# Swaps in a nanobody against a cupin domain-containing protein

The target is a cupin domain-containing protein from Pseudomonadota.

Target sequence: MKLVMLSQDTVEASEPFLPAQEKIVSGHPQQQVWQHYSNQGRVFHAGVWQSDIGKWNVNYTEEEYCHILEGVSVVTDTFGTSTILKVGDHFVVPAGFNGTWEVVEPTKKIYVVYEESVAES

Starting nanobody, numbered sequentially along its chain: QVQLQESGGGLVQAGGSLRLSCAKSGRTSFIYAMGWFRQAPGKEREFVAAISLSRGSTNYADSVKGRFTILRDKGMNTAYLQMNSLEPEDTAVYYCAARPYPLSSTDDYAFWGQGTQVTVSS

Modelled complex:
Amino acid sequence: MKLVMLSQDTVEASEPFLPAQEKIVSGHPQQQVWQHYSNQGRVFHAGVWQSDIGKWNVNYTEEEYCHILEGVSVVTDTFGTSTILKVGDHFVVPAGFNGTWEVVEPTKKIYVVYEESVAES
Amino acid sequence: QVQLQESGGGLVQAGGSLRLSCAKSGRTSFIYAMGWFRQAPGKEREFVAAISLSRGSTNYADSVKGRFTILRDKGMNTAYLQMNSLEPEDTAVYYCAARPYPLSSTDDYAFWGQGTQVTVSS
């Protein structure tokens, strides 16, 4: 096994896509993904994600580590608490998080996603 | 382009069974879940079931738990919806959907099929 670099030059970007229309609050948050790594059991994934300006509803069922590479985003929970996310910030969105993600300046992040391999939880 | 093609819809009597299939094709390495939604006339589209292509975990709407089963093939290119104990209320157009990484919701599907009609007569 070799190290997997999360450089955009090593994989092709996805076709552009949007969140489901009913999830979009404002803007046109067109997104792309560079999926650099998936383990053999496909429960662990790492790559780069990018979104244009927009705001949409989020409902996480996965654990996601994020590291902001470019731009500015604001994530707001269901209690109304907002967190401004800027270049260099790193954080976890835990499974069960609900709220909104707003891209204020086009945002790019490293993501690492883990999904437990059980049917419940 | 990601393409989704449903099949297996039709007319069935109450209490009967149908199996829907959805094949995904095109460049799909970034797709990590497939699901089924349905829309009855005059109603909003509603979630039915989903399966993670990565770990095989499943989710079901409460209205179908115990009656419907979502499955995937080993190649992860096809999702199936086995529908048992069908009721007239299950009558709808059933849509296959796919979720790319990293959308932040099990309900946030970006790619959709054209739909297949399921009609349950009493």

All structures and outcomes here are computed rather than measured, with each effect drawn from a comparison of predicted interfaces.

## Mutant 1: phenylalanine 30 to threonine, serine 104 to phenylalanine

The binder bearing these swaps is predicted to stick to the target worse than the parent sequence, here the starting nanobody. Beforehand, Phe30 in CDR1 rests against target Ser14, and Ser104 in CDR3 fits against target Val58 and Tyr60. The mutant cannot be placed reliably, so neither swap can be singled out.

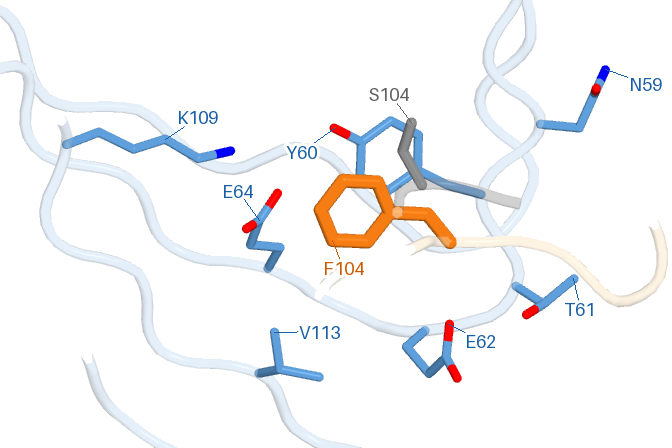
Serine 104 to phenylalanine, with the old side chain gray, the new one orange and target residues, including Asn59 and Tyr60, blue. Dashes in these pictures mark polar contacts in a single prediction; the description keeps to bonds found in a majority of the models.

## Mutant 2: phenylalanine 30 to lysine, proline 102 to valine

When these swaps enter the parent sequence, predicted binding weakens. They replace the ring beside target Ser14 and the CDR3 proline lying against target Val33 and Tyr111. Disturbed nonpolar packing is plausible, but the new pose is uncertain.

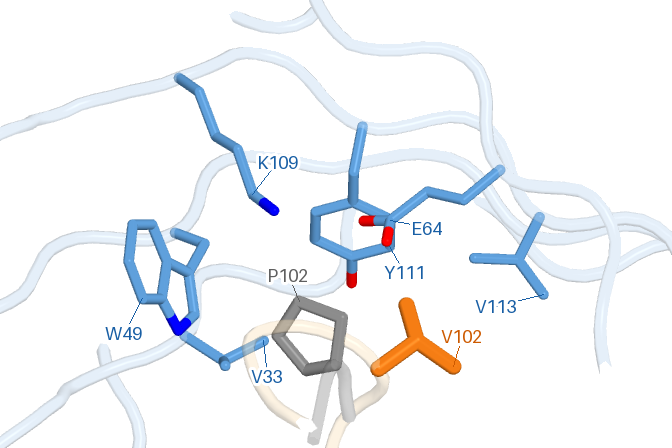
Proline 102 to valine, overlaid on the parent pose, with target Val33, Trp49 and Tyr111.

## Mutant 3: tyrosine 109 to glutamate

The computed call on this CDR3 swap: worse. Binder Tyr109 only grazes target Ala20, and the mutant has no dependable pose, so contacts do not explain the loss.

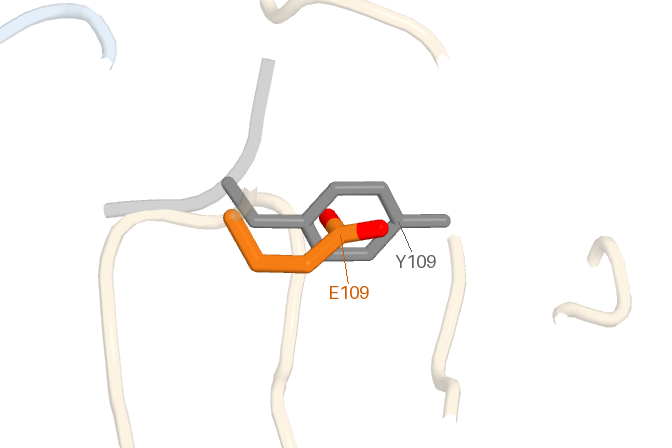
Tyrosine 109 to glutamate, with no target residue close enough to draw.

## Mutant 4: serine 104 to glycine, aspartate 108 to glutamate

This CDR3 variant is predicted to bind worse. In the parent sequence, Ser104 pairs backbones with target Asn59, while Asp108 meets target Pro19 and Lys23 and hydrogen-bonds to the Ala20 backbone. Glycine's flexibility or glutamate's extra length could upset this fit, though no trustworthy pose emerges.

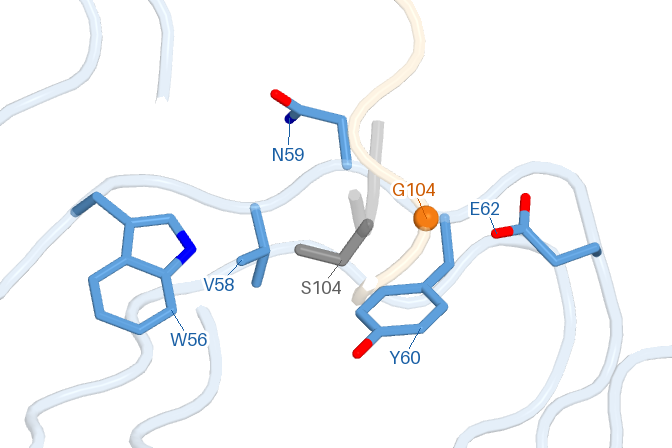
Serine 104 to glycine, with target Val58, Asn59 and Tyr60.

## Mutant 5: serine 52 to lysine

The modelled verdict on this CDR2 swap: a gain. Serine hardly reaches target Glu115, whereas the long, positive lysine forms a salt bridge with target Glu62. That pairing probably outweighs the hydrogen bond lost between binder Ser54 and the target Arg42 backbone. Lys52 joins the parent sequence.

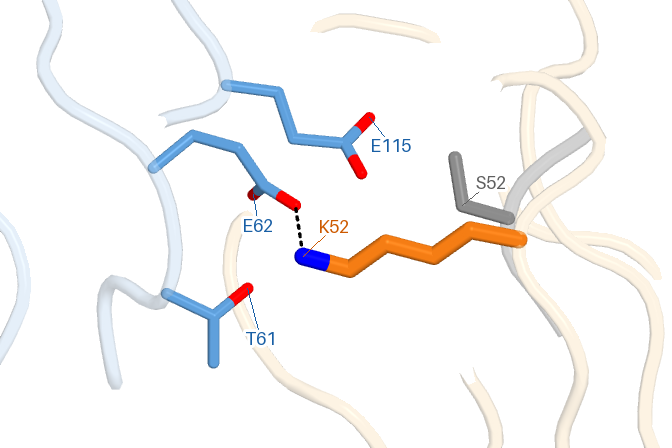
Serine 52 to lysine, with target Thr61, Glu62 and Glu115.

## Mutant 6: tyrosine 32 to aspartate, lysine 52 to arginine

With these swaps, the binder is expected to hold the target less well than the parent sequence. Arg52 forms salt bridges with target Glu62 and Glu115, but in CDR1, Asp32 replaces tyrosine's hydrogen bond to Glu62 with a nearby negative charge. Repulsion may explain the loss, although neither swap is tested alone.

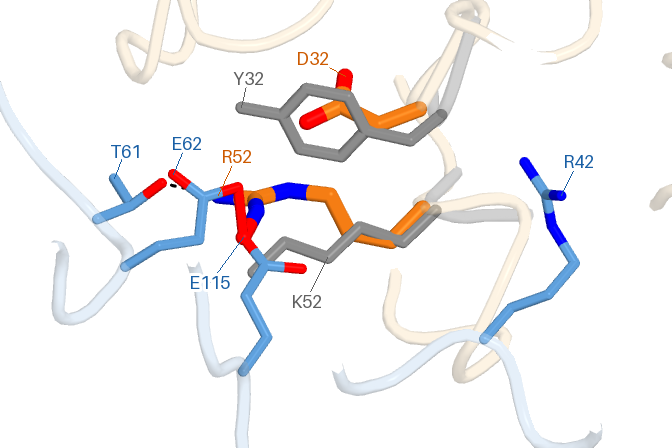
Tyrosine 32 to aspartate and lysine 52 to arginine, with target Glu62 and Glu115.

## Mutant 7: serine 54 to glycine, tyrosine 101 to glutamine

Introducing this pair improves predicted binding. Both positions lose hydrogen bonds, Ser54 in CDR2 to target Glu115 and Tyr101 in CDR3 to target His45, and their replacements touch only lightly. However, binder Ser29, Phe30 and Lys52 gain contacts with target Arg42, Phe17 and Thr61, respectively, so smaller residues may let the loops settle. Both swaps carry forward.

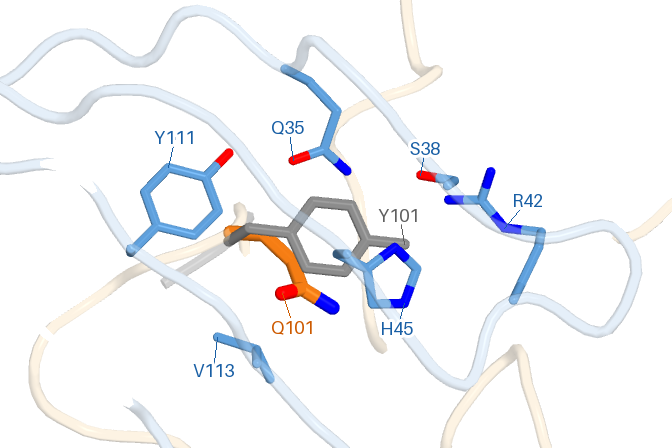
Tyrosine 101 to glutamine, with target Gln35, His45 and Tyr111.

## Mutant 8: glycine 54 to aspartate, glutamine 101 to glutamate

The computed call on this pair: far worse. Binder Gly54 lies near target Glu115, and binder Gln101 near target Val33 and Val113. Repulsion or burial of a charge could be responsible, but the mutant's placement is unresolved.

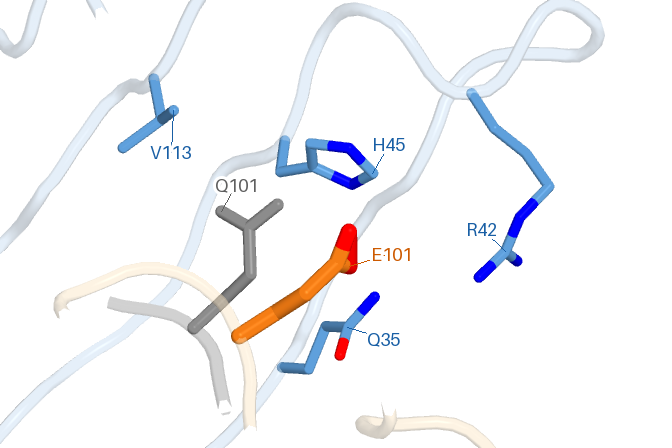
Glutamine 101 to glutamate, with target Gln35, His45 and Val113.

## Mutant 9: phenylalanine 30 to serine, proline 102 to aspartate

This variant is predicted to bind far worse. Together, binder Phe30 and Pro102 cover target Phe17, Val33, Trp49 and Tyr111. Polar replacements probably suit that hydrophobic surface poorly, though there is no reliable pose to inspect.

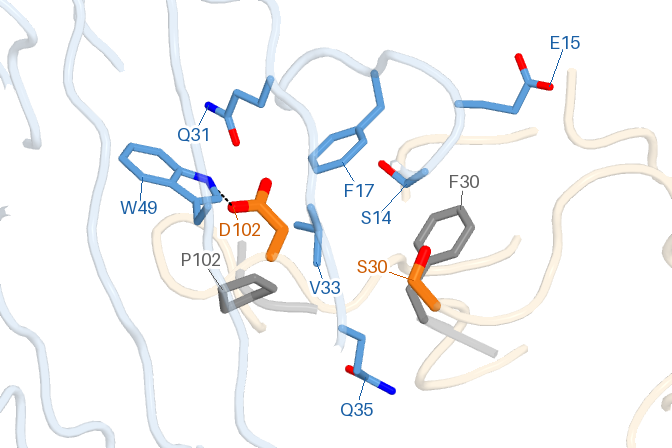
Phenylalanine 30 to serine and proline 102 to aspartate, with target Phe17, Val33 and Trp49.

## Mutant 10: arginine 55 to glycine

The modelled verdict on this CDR2 swap: a loss. Arginine stretches along target Val43 and Glu115 through Ser117, and hydrogen-bonds to target Tyr114. Glycine offers only backbone bonds, to target Glu115 and Val118, suggesting that this acidic stretch favors the long, positive side chain.

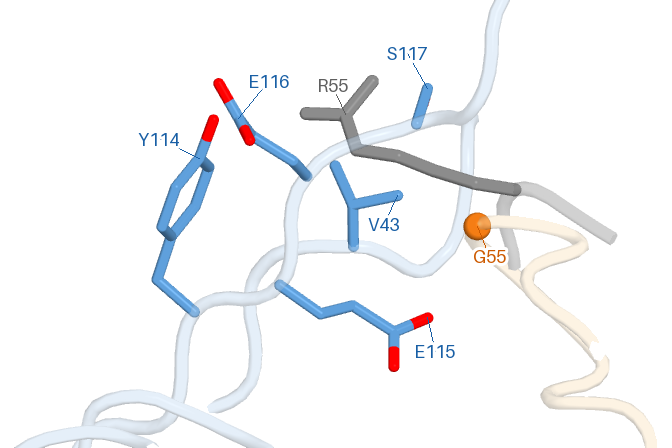
Arginine 55 to glycine, with target Val43 and Tyr114 through Ser117.

## Mutant 11: proline 102 to alanine

The binder bearing this swap is predicted to stick about as well as the parent sequence. Alanine keeps contact with target Trp49 and trades Val33 and Tyr111 for Phe17, while binder Leu103 gains target Pro19. The proline ring seems dispensable, but the swap is not kept.

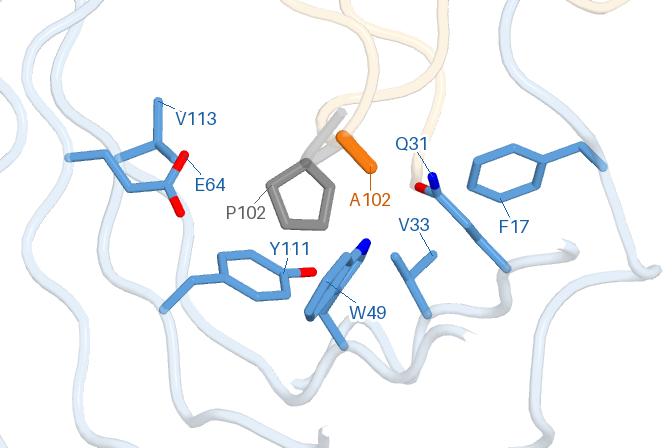
Proline 102 to alanine, with target Phe17, Val33 and Trp49.

## Mutant 12: aspartate 107 to asparagine, phenylalanine 111 to tyrosine

When these CDR3 swaps are introduced, predicted binding weakens sharply. Neutral Asn107 loses aspartate's salt bridge to target Lys23. The binder's new Tyr111 still meets target Phe17 and hydrogen-bonds to the Glu15 backbone, making the lost charge the likelier, though unisolated, cause.

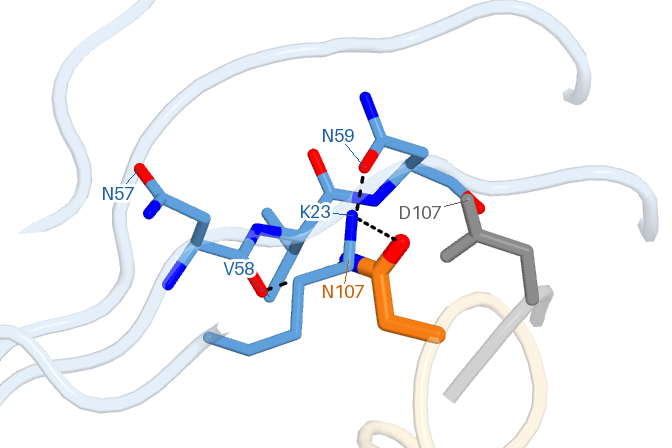
Aspartate 107 to asparagine, with target Lys23 and Asn59.

## Mutant 13: glycine 54 to tryptophan, serine 105 to tryptophan

The computed call on this pair: far worse. In the parent sequence, Gly54 skims target Gly41 through Val43, and Ser105 in CDR3 hydrogen-bonds to target Lys23 and the Asn59 backbone. Either site may lack room for tryptophan, but the model finds no convincing arrangement.

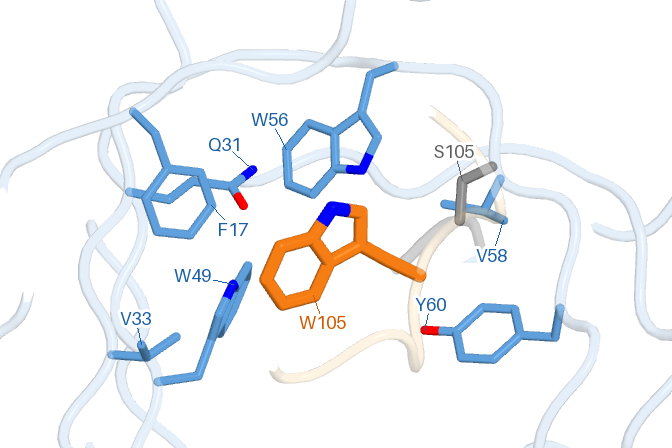
Serine 105 to tryptophan, with target Trp49, Val58 and Tyr60.

## Mutant 14: proline 102 to glycine, threonine 106 to glutamate

This CDR3 variant is predicted to bind better. Gly102 gives up proline's packing and merely brushes target Gln31 and Trp49. Glu106 leans on target Thr61 without threonine's hydrogen bonds. The benefit may come from loop adjustment, since binder Gln101, Leu103 and Ser104 gain contacts with target Tyr111, Pro19 and Asn59, respectively. Both swaps join the parent sequence.

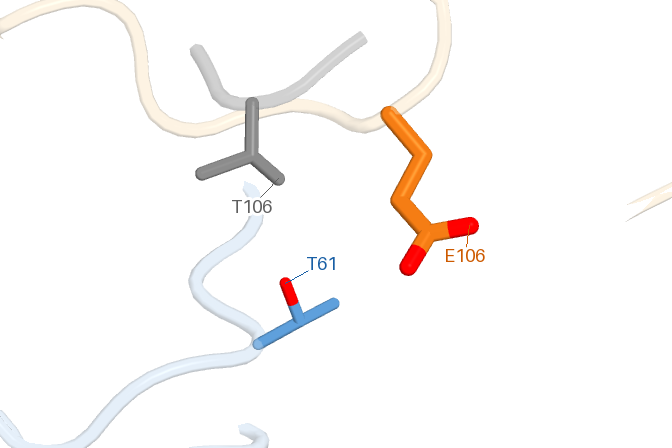
Threonine 106 to glutamate beside target Thr61, with the old binder overlaid on the new pose.

## Mutant 15: glutamate 106 to phenylalanine

The modelled verdict on this swap: neutral. Phenylalanine gives up contact with target Thr61 and scarcely reaches Asn59. Tolerance of such different chemistry suggests that the glutamate side chain contributes little. Glu106 stays.

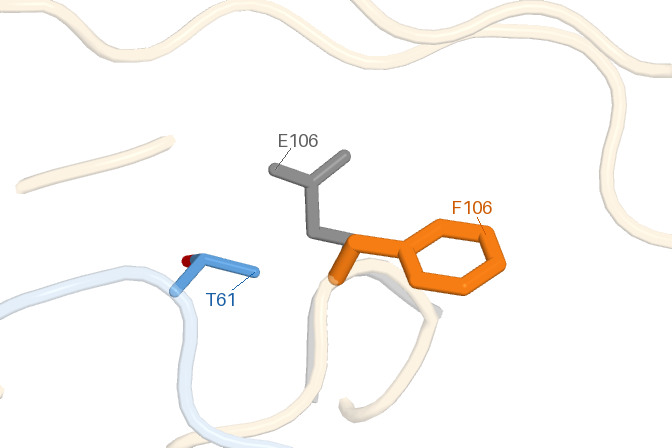
Glutamate 106 to phenylalanine, with target Thr61.

## Mutant 16: serine 105 to alanine

With this swap, the binder is expected to hold on about as well as the parent sequence. Alanine still sits against target Asn59 but loses serine's hydrogen bonds to it, which apparently add little. Ser105 stays.

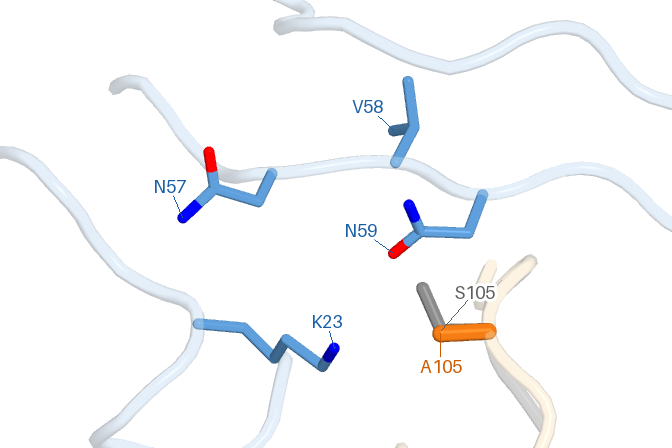
Serine 105 to alanine, with target Lys23 and Asn59.

## Mutant 17: phenylalanine 30 to threonine, phenylalanine 111 to valine

Introducing this pair greatly weakens predicted binding. Binder Thr30 loses the packing against target Ser14 and Val33, and binder Val111 loses target Glu15 and Phe17. Framework Val2 also lets go of target Glu15. The shorter side chains probably cannot cover the same surface, though each one's share is unknown.

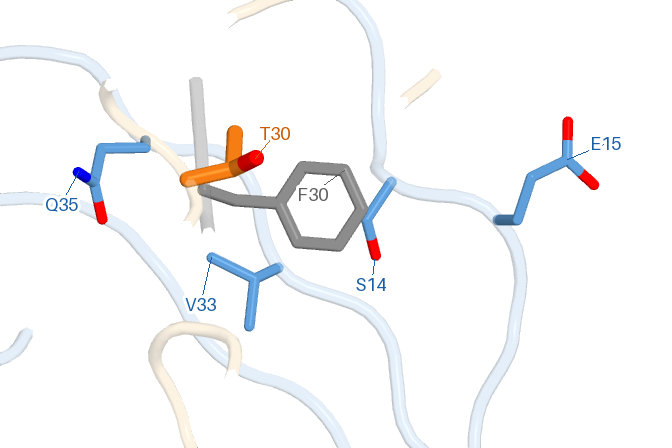
Phenylalanine 30 to threonine, with target Ser14, Val33 and Gln35.

## Mutant 18: tyrosine 32 to valine

The computed call on this CDR1 swap: better. Tyrosine lies against target Glu62, whereas valine only lightly touches target Gln35 and His45. The contacts do not explain the gain, though a compact, uncharged residue may ease crowding. Val32 is kept.

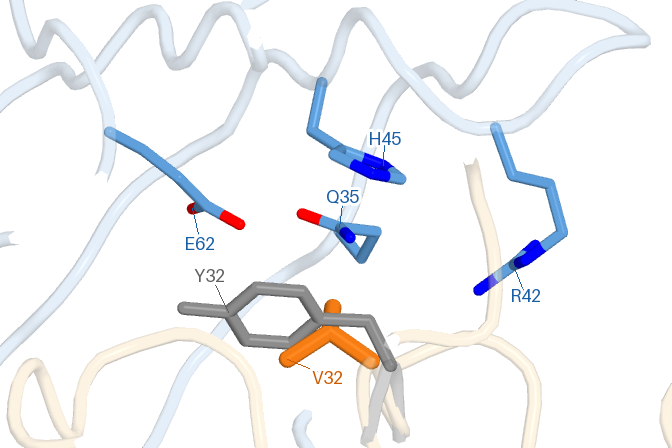
Tyrosine 32 to valine, with target Gln35, His45 and Glu62.

## The resulting design

Mutant 18 is the best overall, with far better predicted binding than the start. It carries Val32, Lys52, Gly54, Gln101, Gly102 and Glu106.

Final sequence: QVQLQESGGGLVQAGGSLRLSCAKSGRTSFIVAMGWFRQAPGKEREFVAAIKLGRGSTNYADSVKGRFTILRDKGMNTAYLQMNSLEPEDTAVYYCAARPQGLSSEDDYAFWGQGTQVTVSS

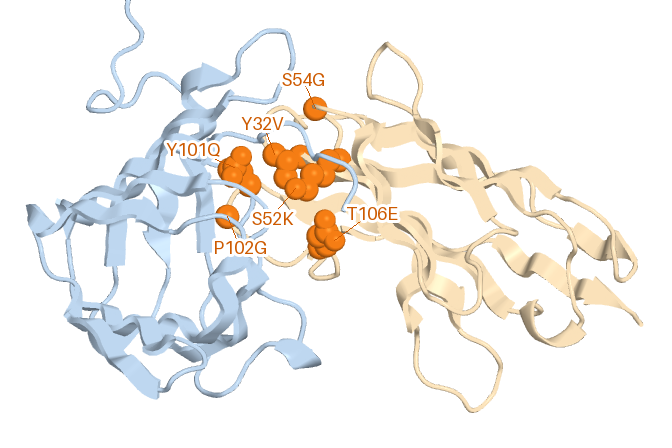
The final complex, with the target pale blue, the binder pale orange and side chains that differ from the start as orange spheres.

## What this target wants from a binder

The predictions favor complementary charge: binder Lys52 at target Glu62, binder Arg55 along target Glu115 and Glu116, and probably binder Asp107 at target Lys23. Binder Arg27 also pairs with target Glu12, though it is never varied.

They also favor keeping the binder's aromatic Phe30 against target Ser14 and Val33, and its Phe111 against target Phe17, alongside binder Pro100, Leu103 and Ala110. The evidence for both phenylalanines comes from paired swaps.

Elsewhere on the binder, the predictions lean toward valine at 32 and, again from pairs, glycine at 54 and 102 and glutamine at 101. Position 105 tolerates alanine, and 106 phenylalanine. They disfavor glycine at 55 and glutamate at 109 and, less certainly, acidic residues at 32, 54, 101 or 102 and tryptophan at 54 or 105.